The target is the aerobic respiration control sensor protein ArcB from Legionella, and the sequence used here may be one domain of it.

Target sequence: MNKPYRILVVEDSQPAQVVAKQHLTDLDCVVDIAADGDSAIEKCNTVPYDVVLMDLGLYPGENGFEVAKLIKTKSIHNKNTPIIVLSIHSEAQFYEQAKDAYISGFISKPFTRFEATEVVNFIGGDSFKSAI

The binder is an antibody Fv, made of heavy-chain and light-chain variable domains.

Starting design: VH: QVQLVQSGAEVKKPGSSVKVSCKASGYTSTSSLASWVRQAPGQGLEWIGGIKILFDSINYNAKFQGRVTITVDKSTTTAYMELSSLRSEDTAVYFCARLIKKSDGEYENVWGQGTTVTVSS VL: DIQMTQSPSSLSASVGDRVTITCKASQSVLSQVAWYQQKPGKAPKFLIYAANKRASGVPDRFSGSGSGTDFTLTISSLQPEDFATYFCQQLFISPWTFGQGTKLEIK

The two are predicted to dock like this:
């Protein structure tokens, strides 16, 4: 049958990593974790993903928009992979940064089963409410 | 322990260029960000630009874009900052700094000793 | 560019005092703030990163707090060696701007 969706979660908080991985795995996704921007870029240079979930607040000296832009401009396997930002902040505040970084949409934190379902549905062809 | 050693002091005339080097030693792996920061006499710190070394991704402060070039020689672990069309207000101490992710997931921030650049007629 | 505004510009305090320095960003920088200590003639020293995490080897009298736009560095019991200028820096959106500095003088 169809291969499971493969998702990269870019998140520096270990509790947040565990929660996101659990919810997506419960929906039959294969989940890789990157704890920082360098790891995310390395994984994207090696593995093709169906979606990248990107926390904005990667620290220190990293923001998710800059990491996303590097993936979209320099990755061999993921130039066309949609990148969804995870944020507790209003996406209107960061609209120009998101546009410049080729962000496909925003999804709110905390990341629950509902958000995981939205991600899976998006890969399957649905739109996010907050699509860009 | 990582150490950053910068090239020596420079005295330059207006309109010329300066290239400052910053060699990393005592540490051979993992690099995240290399930054250049300057401090004019009696003034605060000013970020000039930085590079994510593994990906050659460079960001400049727009104040300096067009006059500054940041490069890295990975074989010698040396970063360079070249500033052209020098003016008297470019007189400052120029620092390099690296933000390094350690194997335990914590960060270390290491600074060079600074390079004094004096621009005078 | 994101402006980082420190308060106060300078202050005098006695050994043992609790000192608070604030830094305000012109827009949200999440928690992407670092604090530095700089002594005359020296390179800055990394104190706090990610708003509240102490760098290796930094005494526990130094602490940081805040998120969004408002950030604080606290020295809980001032020591003679804490005479320095302190800078905040945002590390969220390039250019990674510094605050103007706070000069701490010890009586």
């Amino acid at each position: 049958m169809n291969k499971p969706y493969r998702i990269l979660v870019v998140e520096d908080s270990q509790p947040a990593q565990v929660v996101a991985k659990q919810h997506l795995t419960d929906l039959d996704c294969v989940v890789d974790i990157a704890a920082d921007g360098d790891s995310a870029i390395e994984k994207c240079n090696t593995v093709p993903y169906d979606v990248v979930l990107m926390d904005l607040g990667l620290y220190p000296g990293e923001n998710g928009f800059e990491v996303a832009k590097l993936i979209k401009t320099k990755s061999i396997h993921n130039k066309n992979t949609p990148i969804i930002v995870l944020s507790i902040h209003s996406e209107a505040q960061f609209y120009e940064q998101a546009k410049d970084a080729y962000i496909s949409g925003f999804i709110s934190k905390p990341f629950t089963r509902f958000e995981a379902t939205e991600v899976v549905n998006f890969i399957g062809g649905d739109s996010f409410k907050s699509a860009i | 322990q990582v150490q950053l050693v910068q090239s020596g002091a420079e005295v330059k005339k207006p309109g010329s260029s300066v290239k400052v080097s910053c060699k990393a030693s005592g540490y051979t792996s993992t690099s995240s960000l290399a930054s250049w920061v300057r401090q004019a006499p009696g003034q605060g710190l000013e970020w000039i630009g930085g590079i994510k070394i593994l990906f050659d991704s460079i960001n400049y402060n727009a104040k300096f874009q067009g006059r500054v070039t940041i490069t890295v020689d990975k074989s010698t672990t040396t970063a360079y900052m070249e500033l052209s069309s020098l003016r008297s207000e470019d007189t400052a101490v120029y620092f390099c700094a690296r933000l390094i992710k350690k194997s335990d997931g914590e960060y270390e921030n290491v600074w060079g000793q600074g390079t004094t650049v004096t621009v005078s007629s | 560019d994101i402006q980082m505004t420190q308060s106060p510009s300078s202050l005098s305090a006695s050994v043992g005092d609790r000192v608070t320095i604030t830094c305000k960003a012109s827009q949200s920088v999440l928690s992407q703030v670092a604090w530095y200590q700089q002594k005359p003639g020296k390179a800055p020293k990394f104190l706090i990163y990610a708003a509240n995490k102490r760098a290796s080897g930094v005494p526990d009298r130094f602490s940081g707090s805040g998120s969004g736009t408002d950030f604080t560095l606290t020295i809980s019991s001032l020591q003679p060696e804490d005479f320095a200028t302190y800078f905040c820096q945002q590390l969220f959106i390039s250019p990674w701007t510094f605050g103007q500095g706070t000069k701490l003088e010890i009586k």

The site centres on the target loop from Leu56 to Asn63. Target Asp36, Asp38, Ile41 and Leu70 lie toward the heavy chain, and target His89, Phe94 and Gln97 toward the light chain. Residues are numbered sequentially along each chain, without an antibody numbering scheme. Every structure and binding effect described here is predicted by computation, and none has been measured.

The first trial makes heavy-chain Phe55Arg in CDR-H2. Versus the starting design, it is predicted to bind better. The phenylalanine rests against target Asp38 and Ile41, offering nothing to the aspartate's charge. Arginine keeps the Ile41 contact and forms salt bridges with target Asp38 and Glu62. It probably suits this spot because its long stem can lie against the isoleucine while its positive tip meets the acids. Light-chain Ile93 loses its packing against target Gln97, but the variant still becomes the running best.

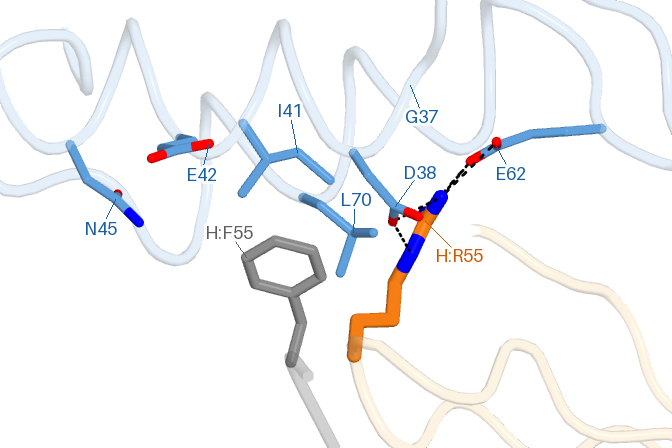
Heavy-chain Phe55Arg, with the old side chain in gray, the new one in orange, and target residues including Asp38, Ile41 and Glu62 in blue. The close-ups each come from a single predicted structure, whose polar contacts are dashed; some don't hold up in repeat predictions, and the text doesn't count them.

The second trial pairs light-chain Ile93Phe/Trp96Phe in CDR-L3. All told, this variant is modelled as binding the target more strongly. Ile93 only grazes target Asn63 and Gln97, whereas Phe93 settles against both and reaches target Phe65 and Phe94. At light-chain position 96, the smaller ring covers target Gly61 as tryptophan does. The added aromatic packing at position 93 is a plausible source of the gain, although neither replacement is tested alone. Both are carried forward.

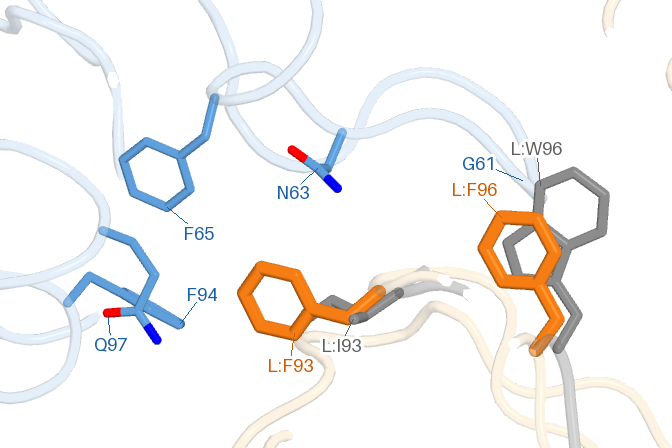
Light-chain Ile93Phe/Trp96Phe with target Gly61, Asn63, Phe65, Phe94 and Gln97.

If heavy-chain Thr30Arg were made in CDR-H1, binding would be expected to stay about the same. Threonine sits at the very edge of contact with target Asp38, and arginine finds no lasting partner. A positive charge near an acidic surface seems to add little unless it can engage a carboxylate. The running best keeps threonine.

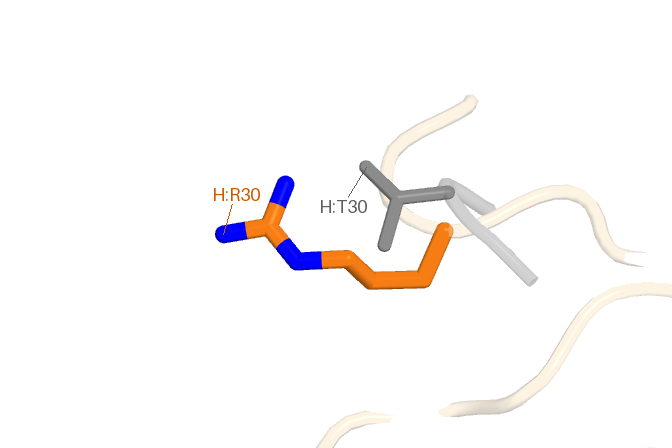
Heavy-chain Thr30Arg, with no target residue near enough to be drawn.

Light-chain Leu91Tyr, in CDR-L3, is predicted to be affinity-lowering. Leucine fits against target Pro60 and Gly61, and its backbone forms a hydrogen bond with the Gly61 backbone. Tyrosine retains only the proline contact. The bulkier ring probably keeps the two loops from approaching closely enough for their backbones to pair, and leucine stays.

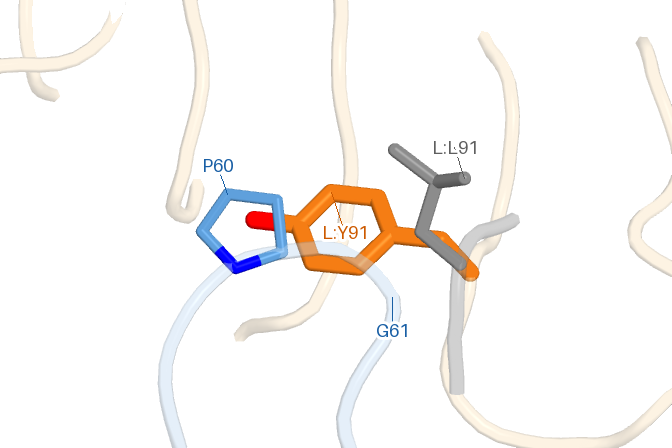
Light-chain Leu91Tyr beside target Pro60 and Gly61.

Versus the running best, heavy-chain Ser32Lys in CDR-H1 is computed to bind far better. The short serine has no stable contact with the target. Lysine spans the gap, forming a salt bridge with target Asp36 and lying against target Tyr59, while heavy-chain Arg55 gains a salt bridge to target Glu66. The likely difference from Thr30Arg is placement, since here both the charged tip and the hydrocarbon stem find partners. Lys32 joins the running best.

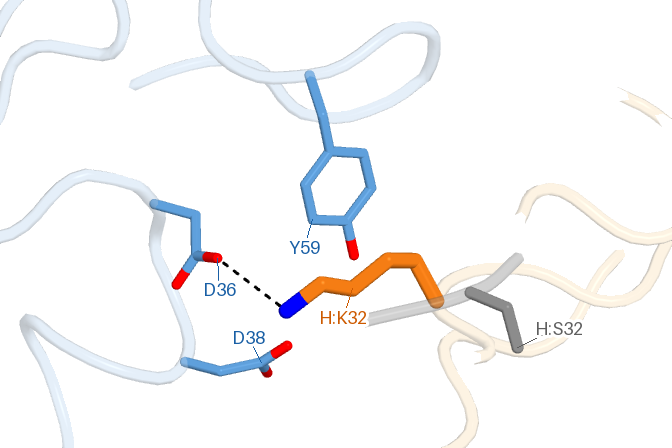
Heavy-chain Ser32Lys with target Asp36, Asp38 and Tyr59.

The next trial is light-chain Phe92Asn in CDR-L3. Overall, the variant is predicted to bind the target more weakly. Phenylalanine packs against target Leu56, Asn63 and Phe94. Asparagine preserves the backbone hydrogen bond to Asn63 but none of that packing, and neighbouring light-chain Phe93 loses target Phe65 and Phe94. A small polar group appears unable to fill this largely hydrophobic patch or support the adjacent ring. Phe92 is retained.

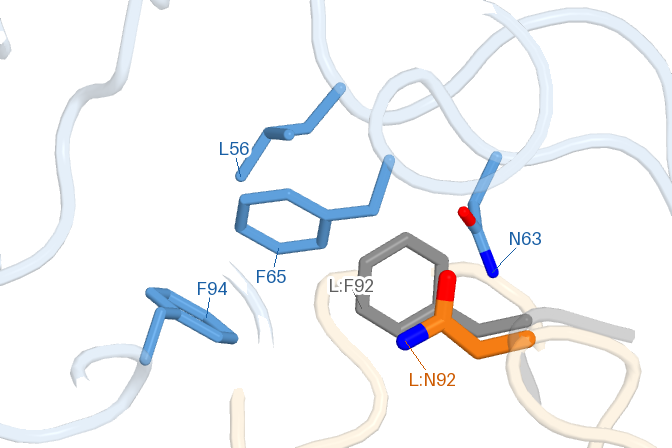
Light-chain Phe92Asn with target Leu56, Asn63, Phe65 and Phe94.

If heavy-chain Arg55Ile/Tyr107Asn were made, in CDR-H2 and CDR-H3, binding would be expected to suffer severely. Isoleucine still touches target Ile41 but cannot replace the salt bridges to target Asp38, Glu62 and Glu66. Asparagine keeps the tyrosine's contact with target Tyr59 and gives up target Pro60. Elsewhere, heavy-chain Lys52 parts from target Glu62, and light-chain Gln32 from target Gly57 and Tyr59. New contacts from heavy-chain Lys101 to target Asp36 and Tyr59 do not compensate. Lost charge pairing and lost ring packing may both contribute, in shares this trial cannot separate. Neither replacement is kept.

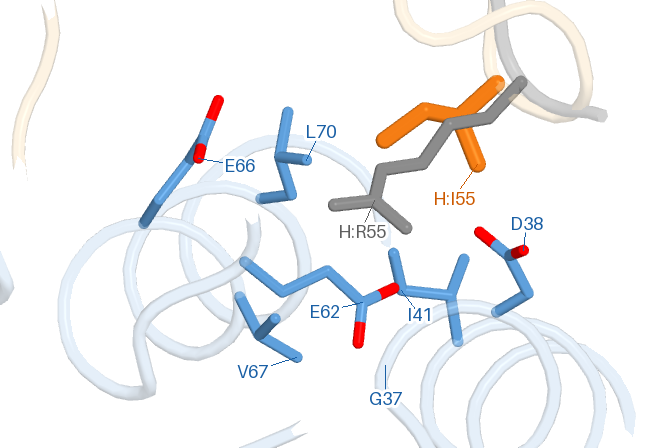
Heavy-chain Arg55Ile among target residues including Asp38, Ile41, Glu62 and Glu66.

Light-chain Phe96Asp, in CDR-L3, is computed to lower affinity. The ring's contact with target Gly61 disappears, and aspartate makes no persistent contact in its place. Heavy-chain Arg55 also loses target Glu66, and light-chain Phe93 loses target Phe65. Glycine leaves backbone exposed for a flat ring to cover, a role that a short carboxylate probably fills poorly, especially near an acidic surface. The running best keeps Phe96.

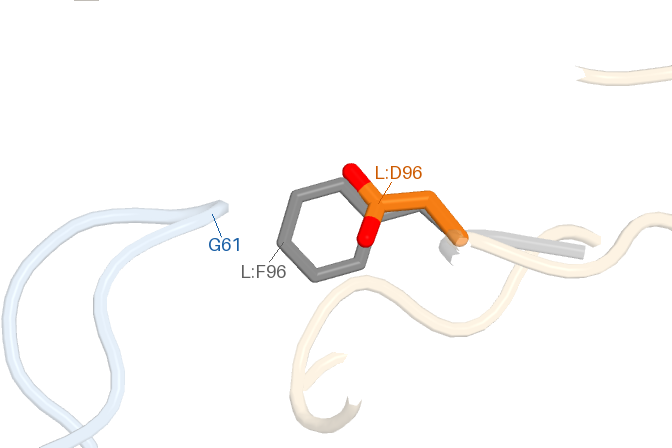
Light-chain Phe96Asp beside target Gly61.

Compared with the running best, heavy-chain Lys52Phe in CDR-H2 is predicted to bind worse. Lysine donates a hydrogen bond to the target Gly61 backbone, lies along target Glu62 and Glu66, and forms a salt bridge with the latter. Phenylalanine touches target Tyr59, Gly61 and Glu62 but can make neither polar bond. Heavy-chain Arg55 also loses its bridge to Glu66, although heavy-chain Lys101 gains one to target Asp36. Packing alone seems a poor substitute for the amino group, so lysine remains.

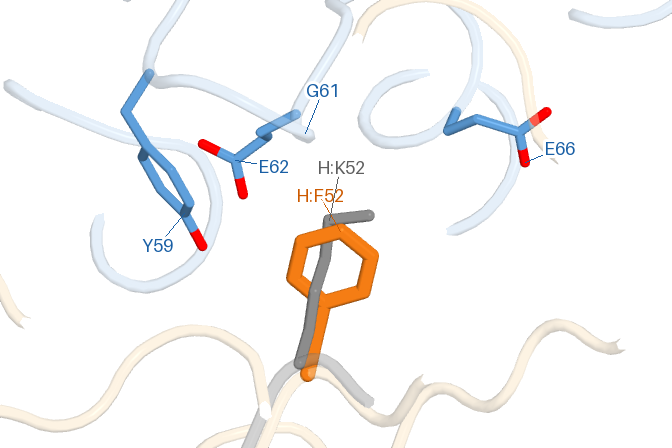
Heavy-chain Lys52Phe with target Tyr59, Gly61, Glu62 and Glu66.

All told, the light-chain Ser28Asn variant, altered in CDR-L1, is modelled as binding the target about as strongly as the running best. Both side chains form a hydrogen bond with target Gln93. Asparagine also touches target Phe94, with no evident benefit. Either small polar residue appears adequate here, and serine stays.

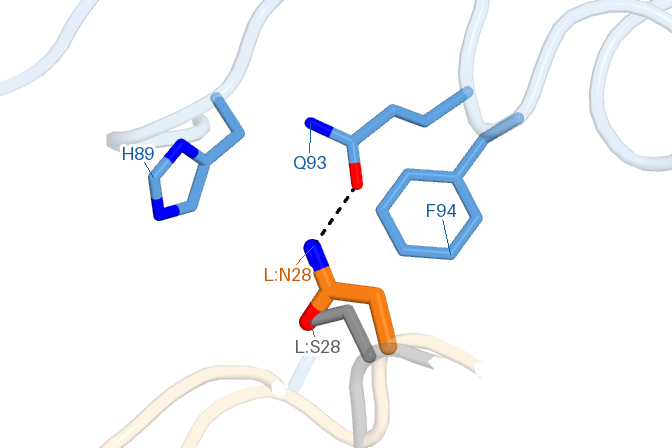
Light-chain Ser28Asn with target His89, Gln93 and Phe94.

With heavy-chain Arg55Met in CDR-H2, predicted binding is compromised. Methionine spreads over target Gly37, Asp38, Ile41, Glu66 and Leu70, but arginine's salt bridges are gone. Heavy-chain Ser57 picks up a hydrogen bond to target Glu66, while light-chain Gln32 loses target Gly57. Even this broad packing falls short, which suggests that the position needs charge as well as a long, flexible side chain. Arginine is retained.

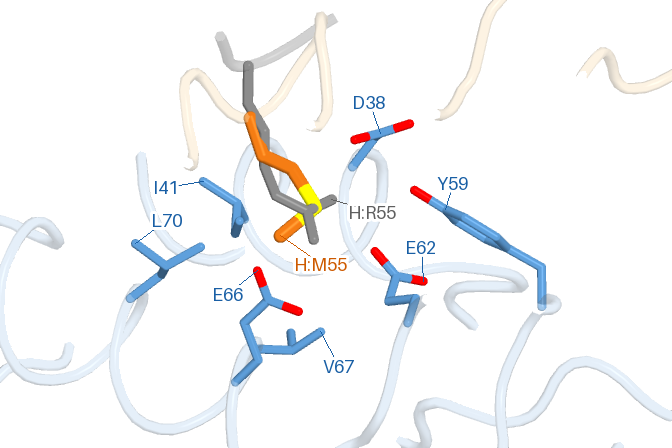
Heavy-chain Arg55Met among target residues including Asp38, Ile41, Glu62, Glu66 and Leu70.

The next trial changes both CDR1 loops, as heavy-chain Lys32Ser/light-chain Gln32Tyr. The variant is predicted to lower affinity sharply. Serine gives up the lysine's salt bridge to target Asp36 and its contact with target Tyr59. On the light chain, glutamine touches target Gly57 and bonds to the Tyr59 backbone, whereas tyrosine bonds to the Gly57 backbone and packs against target Gly57, Tyr59 and Pro60.

Around them, heavy-chain Ser31 gains a hydrogen bond to target Asp38 and light-chain Phe93 meets target Asn63, while heavy-chain Leu99 loses target Tyr59 and light-chain Tyr49 loses target Pro60. Undoing the large gain from Ser32Lys could account for the drop by itself, so the tyrosine's own effect is unresolved. The running best is unchanged.

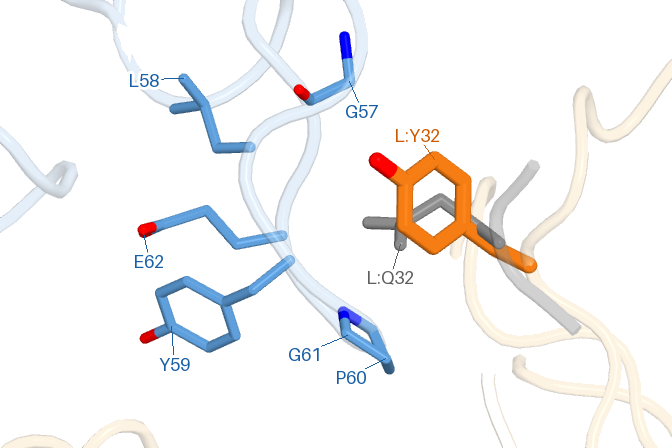
Light-chain Gln32Tyr against the target loop from Gly57 to Glu62.

Versus the running best, heavy-chain Arg55Thr is expected to bind worse. The short threonine only brushes target Asp38 and Ile41, so this CDR-H2 position loses both its salt bridges and its firm packing. Light-chain Phe93 also slips from target Phe65. As with phenylalanine, isoleucine and methionine, the result is consistent with a preference for a positive charge that reaches the target's acids. Arg55 stays.

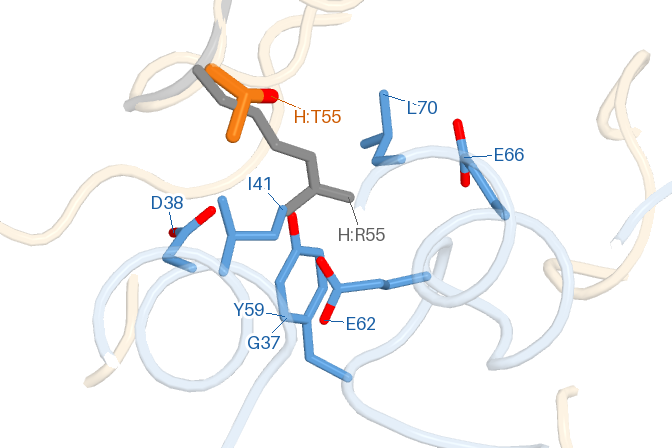
Heavy-chain Arg55Thr with target residues including Asp38, Ile41, Glu62 and Glu66.

On balance, the heavy-chain Tyr107Ser variant, altered in CDR-H3, is computed to bind the target more weakly. Tyrosine rests on target Tyr59 and Pro60, which serine scarcely reaches. Contacts also lapse between heavy-chain Lys52 and target Glu62, light-chain Gln32 and target Gly57, and light-chain Tyr49 and target Pro60, though heavy-chain Lys101 gains a salt bridge to target Asp36. An aromatic face suits the rings of tyrosine and proline, and here it may also help seat the loop against both chains. Tyr107 is kept.

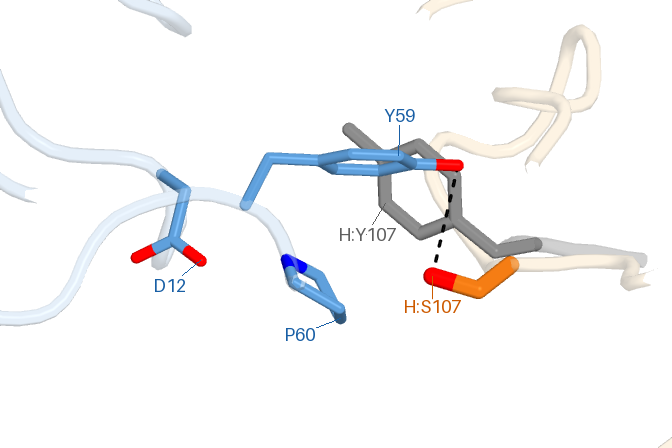
Heavy-chain Tyr107Ser with target Asp12, Tyr59 and Pro60.

If heavy-chain Leu33Thr were made in CDR-H1, predicted binding would be essentially untouched. Leucine has only glancing contact with target Pro60 and Gly61, and threonine lies against target Tyr59 instead. Neither arrangement seems to carry much of the interface, and the running best keeps leucine.

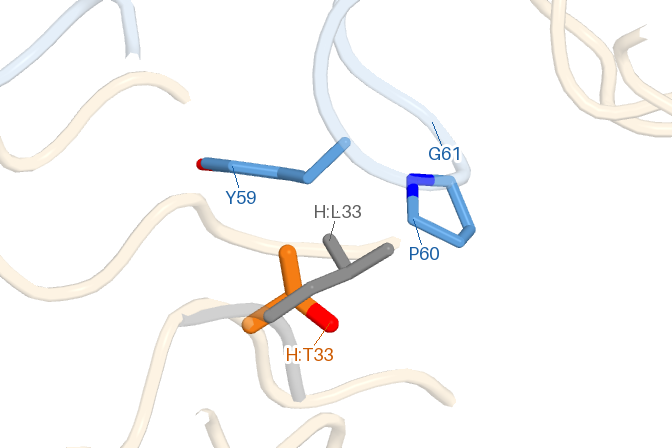
Heavy-chain Leu33Thr with target Tyr59, Pro60 and Gly61.

Light-chain Gln32Phe, in CDR-L1, is modelled as affinity-lowering. Phenylalanine maintains the contact with target Gly57, but its side chain cannot reproduce glutamine's hydrogen bond to the target Tyr59 backbone. Light-chain Phe93 loses target Phe65 as well. This stretch of exposed backbone probably favors a polar partner, and glutamine remains.

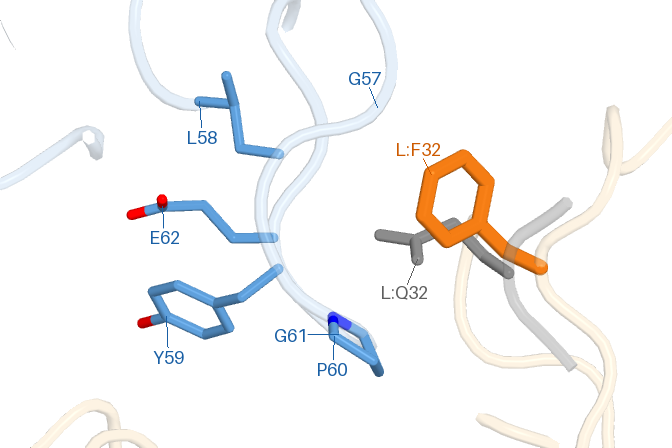
Light-chain Gln32Phe beside the target loop from Gly57 to Glu62.

The best design overall is the one from the fifth trial, carrying heavy-chain Ser32Lys/Phe55Arg and light-chain Ile93Phe/Trp96Phe. It is predicted to bind far better than the starting design, and its interface is modelled with confidence.

Final design: VH: QVQLVQSGAEVKKPGSSVKVSCKASGYTSTSKLASWVRQAPGQGLEWIGGIKILRDSINYNAKFQGRVTITVDKSTTTAYMELSSLRSEDTAVYFCARLIKKSDGEYENVWGQGTTVTVSS VL: DIQMTQSPSSLSASVGDRVTITCKASQSVLSQVAWYQQKPGKAPKFLIYAANKRASGVPDRFSGSGSGTDFTLTISSLQPEDFATYFCQQLFFSPFTFGQGTKLEIK

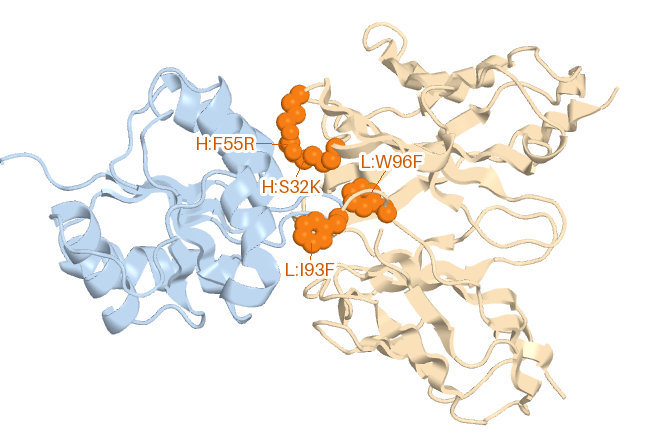
The whole final complex, with the target in pale blue, the binder in pale orange, and the side chains that differ from the start as orange spheres.

On the target's acidic side, the predictions favor long, positively charged side chains placed where they can pair. Heavy-chain Lys32 meets target Asp36, heavy-chain Lys52 meets target Glu66 and the Gly61 backbone, and heavy-chain Arg55 meets target Asp38, Glu62 and Glu66 while resting on Ile41.

Along the central loop, they favor close packing combined with hydrogen bonds to the backbone. Heavy-chain Tyr107 supplies a ring over target Tyr59 and Pro60, light-chain Leu91 fits against target Pro60 and Gly61, and light-chain Gln32 bonds to the target Tyr59 backbone. An aromatic residue at light-chain position 96 covers target Gly61. The hydrophobic patch of target Leu56, Phe65 and Phe94 is best served by light-chain Phe92 and Phe93, although the support for Phe93 comes from a paired replacement.

The predictions argue against neutral residues in place of heavy-chain Lys32, Lys52 or Arg55, even ones that pack broadly. They also disfavor small polar or acidic residues in place of the rings at heavy-chain 107 and light-chain 92 and 96, tyrosine's bulk at light-chain 91, and a nonpolar ring at light-chain 32. Heavy-chain 30 and 33 and light-chain 28 tolerate the replacements tried, with no predicted gain.